# Shaping a Minibinder Against a Radical SAM Protein

A leucine in a strand of the target offered a binder two things at once: a nonpolar side chain to pack against and a backbone to hydrogen-bond with. The target was a radical SAM protein from the TACK group, possibly a single domain of it, and the binder was a 79-residue miniprotein. All structures and effects described here were computed, and none rests on a binding measurement.

Target sequence: MSALVFGPVRSRRLGVSLGVNNVPYKTCTYNCVYCQLGITTNLIVARRYFYNCREVVSEVTEFLERFGGYVDYVTLVPDGEPTLNACIGRVIDGVKRGAGVRVAVLTNASLLWLDDVRSDLMEADYISIKLDAVDERVWRAVNRPHQALRLGDVLSGILEFSKRFRGCLFLRQC

Starting binder: MEELEKVFREIQDEYLDPDLWKDLRGEGDPNAEDRRELVQLFLISQLEDYSRRKGIKLPDYSEEEKREAAKKVVKELSQ

Co-folded model of the target and the binder:
Amino acid sequence: MSALVFGPVRSRRLGVSLGVNNVPYKTCTYNCVYCQLGITTNLIVARRYFYNCREVVSEVTEFLERFGGYVDYVTLVPDGEPTLNACIGRVIDGVKRGAGVRVAVLTNASLLWLDDVRSDLMEADYISIKLDAVDERVWRAVNRPHQALRLGDVLSGILEFSKRFRGCLFLRQC
Amino acid sequence: MEELEKVFREIQDEYLDPDLWKDLRGEGDPNAEDRRELVQLFLISQLEDYSRRKGIKLPDYSEEEKREAAKKVVKELSQ
């Protein structure tokens, strides 16, 4: 059974970063051709509670106590799409309040068209958005999205989120 | 403001993928307008990383200043 928490590792943009797997392995909204994990085995768009929210937070705080060193960020960077976990807002808030550490989220942004996803991410200190395509044909070929997604909604969601988000926002290209 | 525009042009030259960010021209085309807005957002989103990479401290620009400079630079791309 994989640990929910891993690292810390040094990250170019985030410094010393403690990673969090907040969704099960290969659970994503996309089946990207470049994904080093291979084929997405759980291609979904419906948000779920994959883990107990308090247990995720307590695993982070317990890890930090054992580690004893300084961490710049706790980063939600699962082998999948972190916004699929309906708990993500509670995890962000719980880590910030419970551990006093900034929280980063690395996301493909495919669910930012949903109001509750945007709300959940407003509490983060840093959001990295991976944006590989702005053209339908490229999007279908590269990201191979779940059939319920619409590229227009995805792009509009990014723009709408950016207008309200006050933390650090980084757009990452392929 | 001229300093910020120069920064955005450097970011554009270094990082803007021409295959990803093409079709920025097009009067009255809502898709081109959305793409221009996304390029503006891309440029603005790179400022903190740029400052760290170059080892310089940028002035504390307002959100309006960032938007106006990014819009101007992106408009140049659509000429």
């Amino acid at each position: 059974m994989s640990a929910l928490v891993f690292g810390p590792v040094r990250s170019r943009r985030l410094g010393v970063s403690l990673g969090v797997n907040n969704v099960p392995y290969k659970t994503c909204t996309y089946n990207c051709v470049y994904c080093q994990l291979g084929i997405t085995t759980n291609l979904i768009v419906a948000r779920r509670y994959f883990y107990n929210c308090r247990e995720v937070v307590s695993e982070v705080t317990e890890f930090l106590e054992r580690f004893g060193g300084y961490v710049d960020y706790v980063t939600l960077v699962p082998d999948g799409e972190p916004t699929l976990n309906a708990c993500i807002g509670r995890v962000i808030d719980g880590v910030k309040r419970g551990a006093g550490v900034r929280v980063a989220v690395l996301t493909n942004a495919s669910l930012l068209w949903l109001d509750d996803v945007r709300s959940d991410l407003m509490e983060a200190d840093y959001i990295s958005i991976k944006l590989d395509a702005v053209d339908e044909r490229v999007w279908r070929a590269v990201n191979r999205p779940h059939q319920a997604l619409r590229l227009g909604d995805v792009l509009s969601g990014i723009l709408e989120f950016s207008k309200r988000f006050r933390g650090c926002l980084f757009l990452r290209q392929c | 403001m001229e300093e910020l525009e120069k920064v955005f042009r450097e970011i554009q030259d270094e990082y803007l993928d021409p295959d990803l960010w093409k079709d920025l021209r097009g009067e009255g085309d809502p898709n081109a307008e959305d793409r221009r807005e996304l390029v503006q957002l891309f440029l603005i989103s790179q400022l903190e990383d740029y400052s760290r990479r170059k080892g310089i401290k940028l002035p504390d620009y307002s959100e309006e200043e960032k938007r106006e400079a990014a819009k101007k630079v992106v408009k140049e791309l659509s000429q």

That leucine was the target's Leu171. The binder's second helix ran past it, from the target's Val134, Leu155 and Leu159 at one end to its Arg12 and Arg13 at the other. The starting design served as the first lead.

## Step 1: Gln46Gly/Asp49Glu

Gln46Gly/Asp49Glu lowered predicted affinity. In the second helix, Gln46 had packed against target Phe170 and hydrogen-bonded to the backbone of Leu171, while Asp49 had formed a salt bridge with target Arg13 and also touched Phe170. Glutamate kept the charge but glycine removed a side chain, and no reliable binding arrangement emerged.

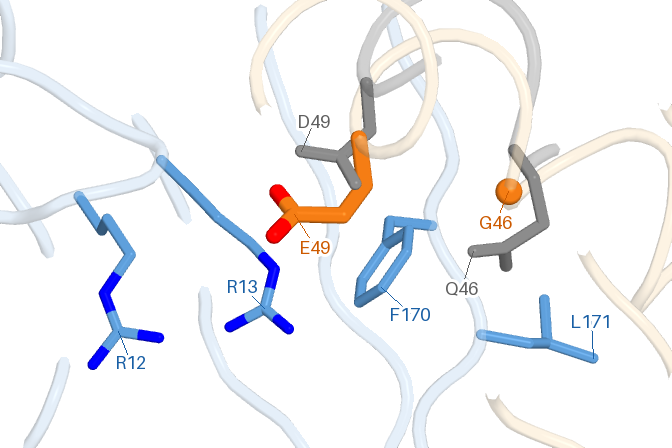
Gln46Gly/Asp49Glu near target Arg12, Arg13, Phe170 and Leu171, with old side chains gray, new ones orange and target residues blue. Here and below, any dashes link polar atoms that lie close in one sampled model; the text goes by what most predictions agree on, which may be fewer bonds.

## Step 2: Gln46Gly

Gln46Gly alone also had a negative predicted effect, again leaving the binder's placement uncertain. Glycine could supply neither glutamine's packing nor its side-chain hydrogen bond, and it tends to destabilize helices. Either shortcoming could have contributed.

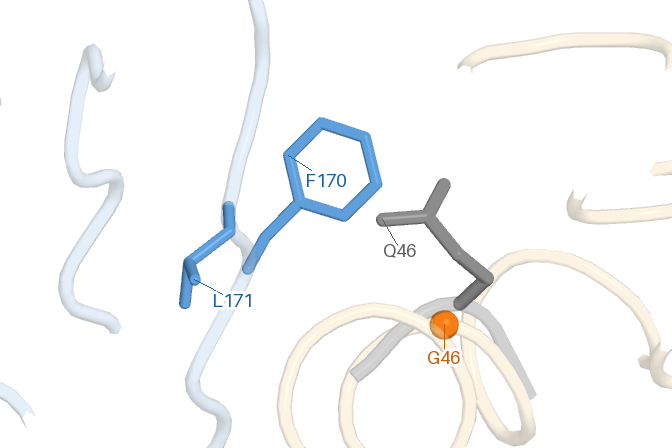
Gln46Gly beside target Phe170 and Leu171.

## Step 3: Ser51Leu/Arg53Glu

Ser51Leu/Arg53Glu brought a predicted gain. Arg53, in the second helix, had placed a positive charge near target Arg12, and glutamate turned that repulsion into a salt bridge. Position 51 made no persistent target contact with either residue. Charge reversal was the likelier cause, although it was not tested alone. This variant became the current lead.

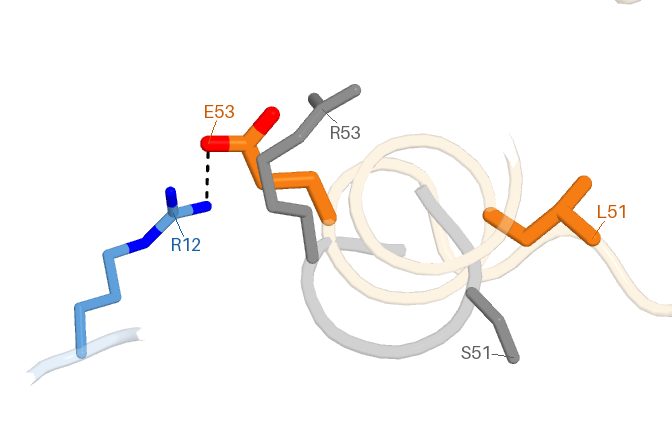
Ser51Leu/Arg53Glu with target Arg12.

## Step 4: Gln46Phe/Glu53Gln

With Gln46Phe/Glu53Gln, predicted affinity was much lower. Phenylalanine could not replace Gln46's hydrogen bond to the target's Leu171 backbone, and neutral glutamine could not form the salt bridge to target Arg12. The complex could not be modelled reliably, and each substitution's share was unknown.

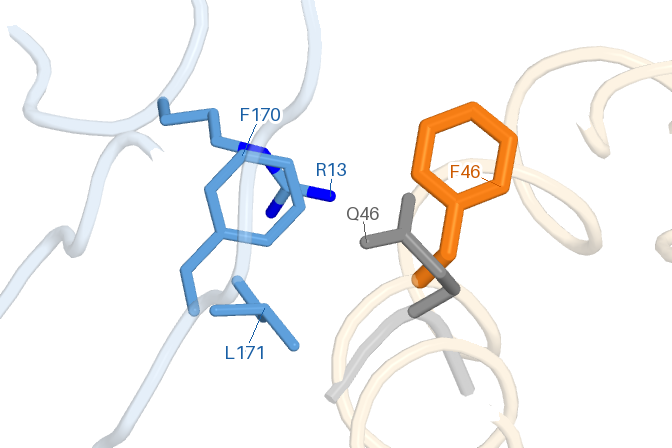
Gln46Phe near target Arg13, Phe170 and Leu171.

## Step 5: Leu20Pro/Phe42Trp

The predicted effect of Leu20Pro/Phe42Trp was negative. Leu20, in the loop after the first helix, had touched target Asp132, Ala133 and Gln173, whereas proline reached only Ala133. In the second helix, tryptophan kept Phe42's contact with target Leu171 but lost Gln173. New contacts elsewhere, including a hydrogen bond from binder Asp34 to target Ser156, apparently did not compensate.

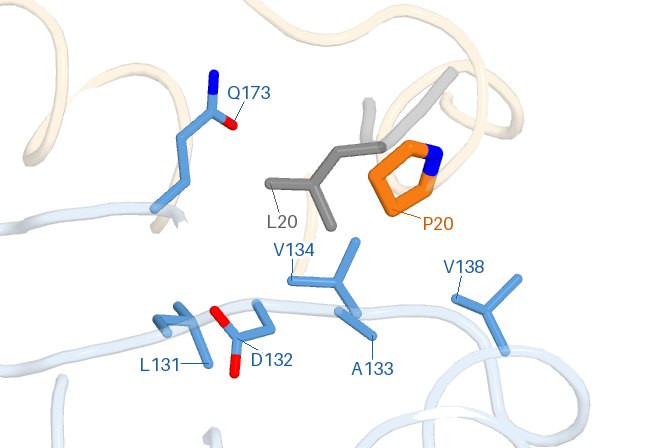
Leu20Pro near target Asp132, Ala133 and Gln173.

## Step 6: Glu37Met/Leu38Phe

Glu37Met/Leu38Phe produced a large predicted loss. Both second-helix residues had rested on target Leu159, with Glu37 also pairing with target Lys163 and Leu38 touching Leu155. Methionine removed the charge while phenylalanine added bulk, and the model found no dependable fit.

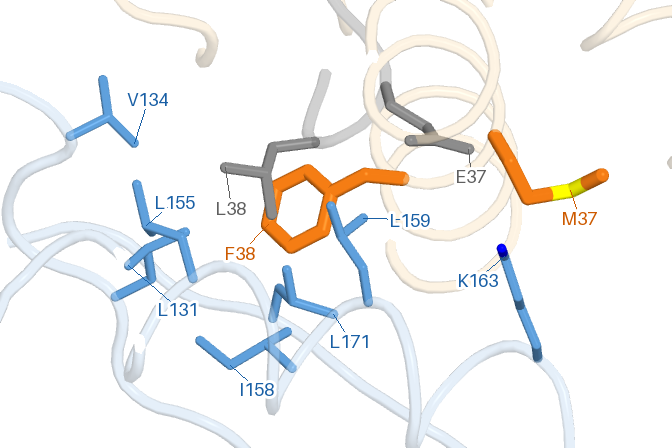
Glu37Met/Leu38Phe facing target Leu155, Leu159 and Lys163.

## Step 7: Leu41Met/Glu48His

Predicted affinity fell with Leu41Met/Glu48His, both in the second helix. Methionine kept leucine's contacts with target Ser162, Leu169 and Leu171 and added Ile158, while histidine lost Glu48's faint contact with target Cys168. Elsewhere, binder Leu20 left target Asp132, and binder Arg35 lost its hydrogen bond to the target's Val134 backbone. Those losses may have outweighed the added packing.

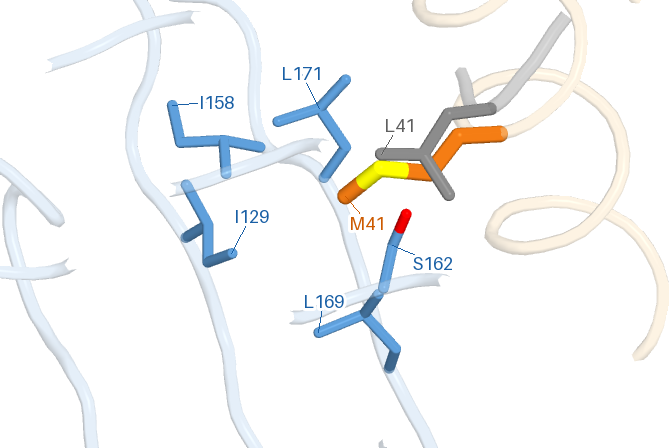
Leu41Met among target Ile158, Ser162, Leu169 and Leu171.

## Step 8: Glu37Ile/Phe42Leu

Glu37Ile/Phe42Leu gave a predicted loss. Isoleucine still packed against target Leu159 but gave up the Lys163 salt bridge. Leucine at 42 kept target Leu171 and traded Gln173 for Arg172. The binder shifted, and its Tyr15 lost a backbone hydrogen bond to target Gln173, suggesting that the nonpolar replacements held the original position less well.

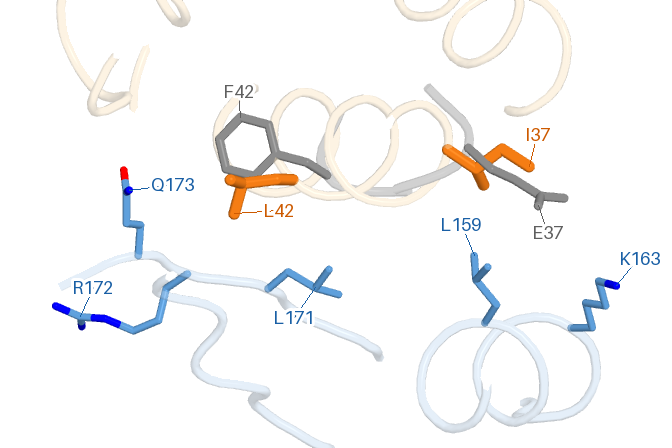
Glu37Ile/Phe42Leu near target Leu159, Lys163, Leu171, Arg172 and Gln173.

## Step 9: Leu38Asn/Ser45Asp

Leu38Asn/Ser45Asp had a strongly negative predicted effect, with no trustworthy model of the complex. Asparagine put a polar group where Leu38 had met target Leu155 and Leu159. Further along the helix, Ser45 had fitted against target Phe170 and Leu171, hydrogen-bonding to the latter's backbone. Burying a charged aspartate there was probably costly too.

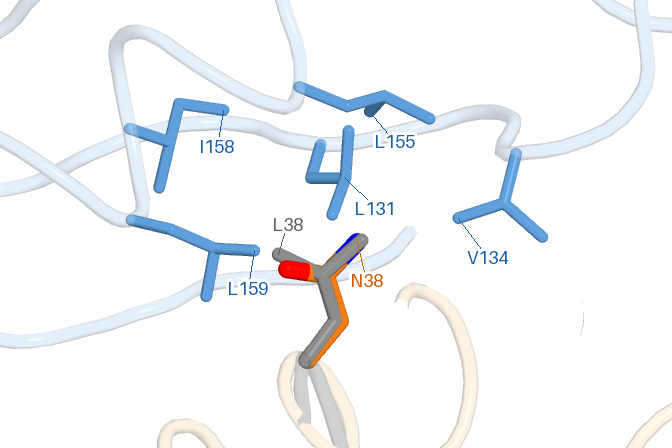
Leu38Asn, laid onto the earlier design's pose, near target Leu155, Ile158 and Leu159.

## Step 10: Phe42Pro

Phe42Pro sharply lowered predicted affinity and left the binding mode unresolved. It removed the ring that had packed against target Leu171 and Gln173. Proline also lacks a backbone amide hydrogen, so it may have distorted the main binding helix.

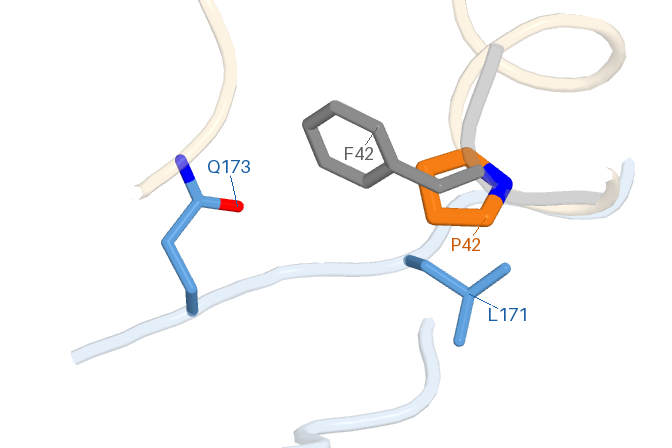
Phe42Pro beside target Leu171 and Gln173.

## Step 11: Asp34Met

Asp34Met raised predicted affinity. Early in the second helix, aspartate had only grazed target Leu159. Methionine packed against target Leu155, and binder Leu38 gained contact with target Ile158. A flexible, nonpolar side chain probably suited this hydrophobic surface better than a short, charged one. The substitution joined the current lead.

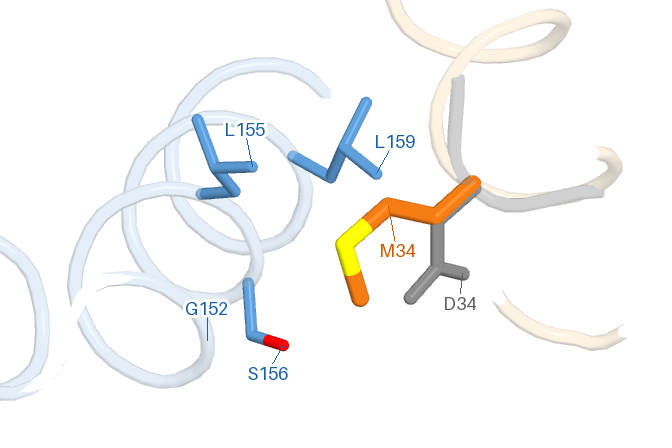
Asp34Met near target Gly152, Leu155, Ser156 and Leu159.

## Step 12: Tyr15Asn

A large predicted loss followed Tyr15Asn, and the binder could no longer be placed with confidence. Tyr15, in the first helix, had made a backbone hydrogen bond to target Gln173. Asparagine could in principle do the same, so that contact did not explain the result. The ring may have supported the binder's own fold.

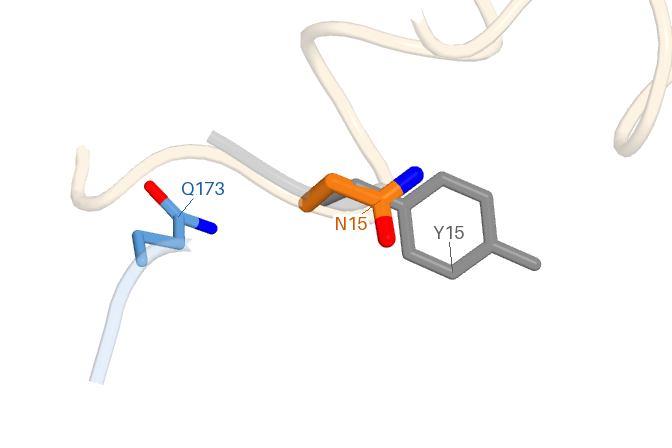
Tyr15Asn, laid onto the earlier design's pose, near target Gln173.

## Step 13: Leu16Phe/Val39Phe

The predicted effect of Leu16Phe/Val39Phe was positive. Leu16, in the loop, had brushed target Gln173, and Val39, in the second helix, had no lasting target contact. Neither phenylalanine steadily touched the target. Binder Leu20 gained target Leu131, while binder Asp17 lost a backbone hydrogen bond to Gln173. These changes did not clearly explain the gain, though altered packing within the binder was possible. Both substitutions entered the current lead.

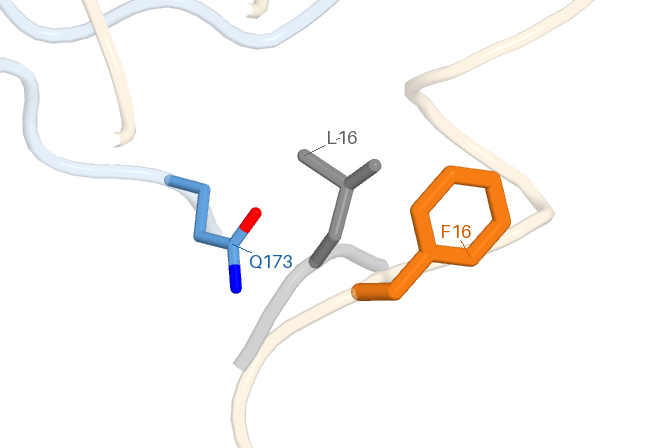
Leu16Phe near target Gln173.

## Step 14: Lys22Glu

For Lys22Glu, predicted affinity was lower. The loop lysine had lightly touched target Val134, Asp135 and Val138, but glutamate made no stable contact. The binder's Leu20 lost target Leu131, and its Arg35 lost the hydrogen bond to Val134. Repulsion from Asp135 may have displaced the loop, since binder Asp23 also moved away from that residue.

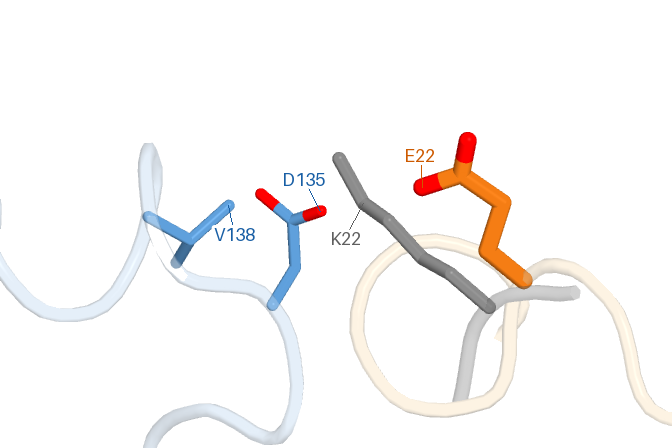
Lys22Glu near target Asp135 and Val138.

## Step 15: Leu38Phe

Leu38Phe on its own caused a large predicted loss. The ring kept leucine's contacts with target Leu155, Ile158 and Leu159 and also reached Leu131 and Val134. However, binder Leu20 lost Leu131, and binder Trp21 and Arg35 lost their packing and hydrogen bond, respectively, with Val134. The bulkier residue appeared to crowd out its neighbors.

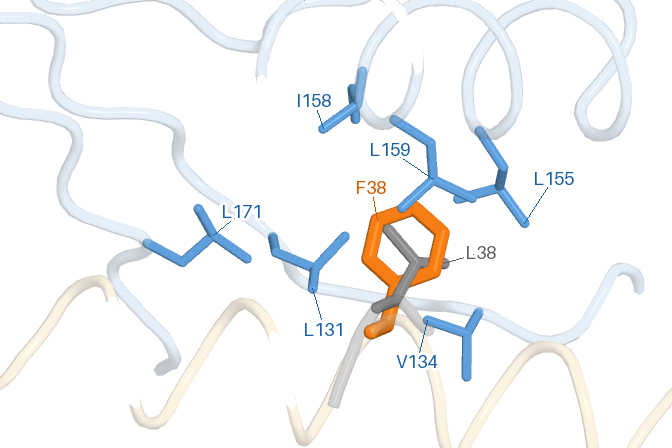
Leu38Phe among target Leu131, Val134, Leu155, Ile158 and Leu159.

## Step 16: Tyr15Asn/Arg25Met

Tyr15Asn/Arg25Met left predicted affinity far lower, with no reliable bound arrangement. Arg25, in the loop, had made no steady target contact, and methionine there did not rescue the loss already seen when asparagine replaced Tyr15 beside target Gln173.

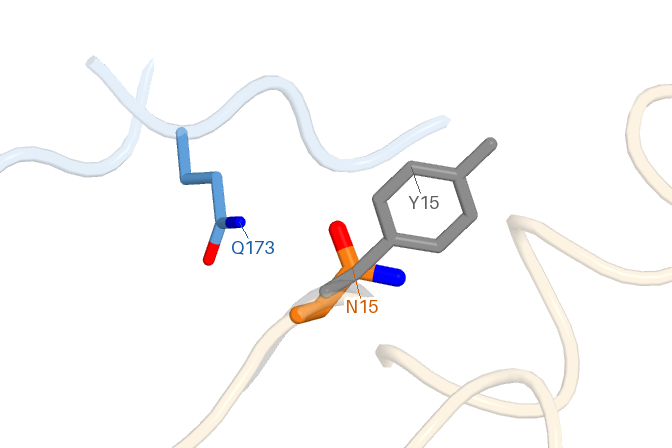
Tyr15Asn, laid onto the earlier design's pose, beside target Gln173.

## What the target wants from a binder

The best design came from step 13 and carried Leu16Phe/Asp34Met/Val39Phe/Ser51Leu/Arg53Glu. Its interface was modelled with confidence, and its predicted affinity was much higher than that of the starting design.

Final binder: MEELEKVFREIQDEYFDPDLWKDLRGEGDPNAEMRRELFQLFLISQLEDYLREKGIKLPDYSEEEKREAAKKVVKELSQ

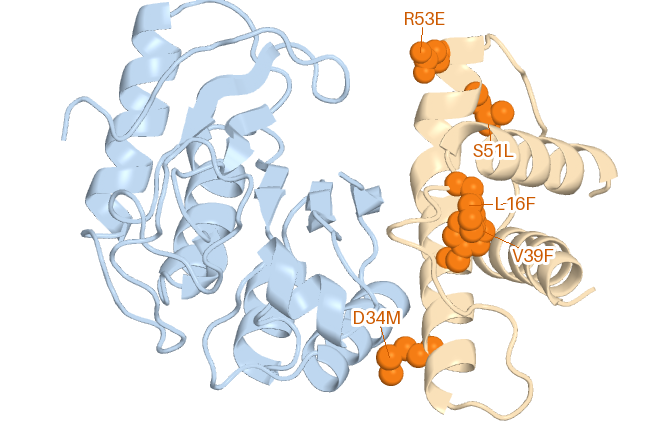
The final complex, with the target pale blue, the binder pale orange and side chains that differ from the start as orange spheres.

The predictions favored a helix with a well-fitted nonpolar face: Met34 and Leu38 against the target's Leu155 patch, then Leu41 and Phe42 against its Leu171. They favored polar Ser45 and Gln46 along the target's Leu171 backbone, and acidic Asp49 and Glu53 opposite its Arg13 and Arg12. The binder's Tyr15, Leu20, Trp21, Lys22, Arg35 and Glu37 were best retained, although only Tyr15 and Lys22 were tested singly and Trp21 and Arg35 were never varied.

The predictions disfavored phenylalanine at binder position 38, proline at 42, glycine at 46, asparagine at 15 and glutamate at 22. Extra contacts at one position did not ensure a predicted gain when others were lost nearby.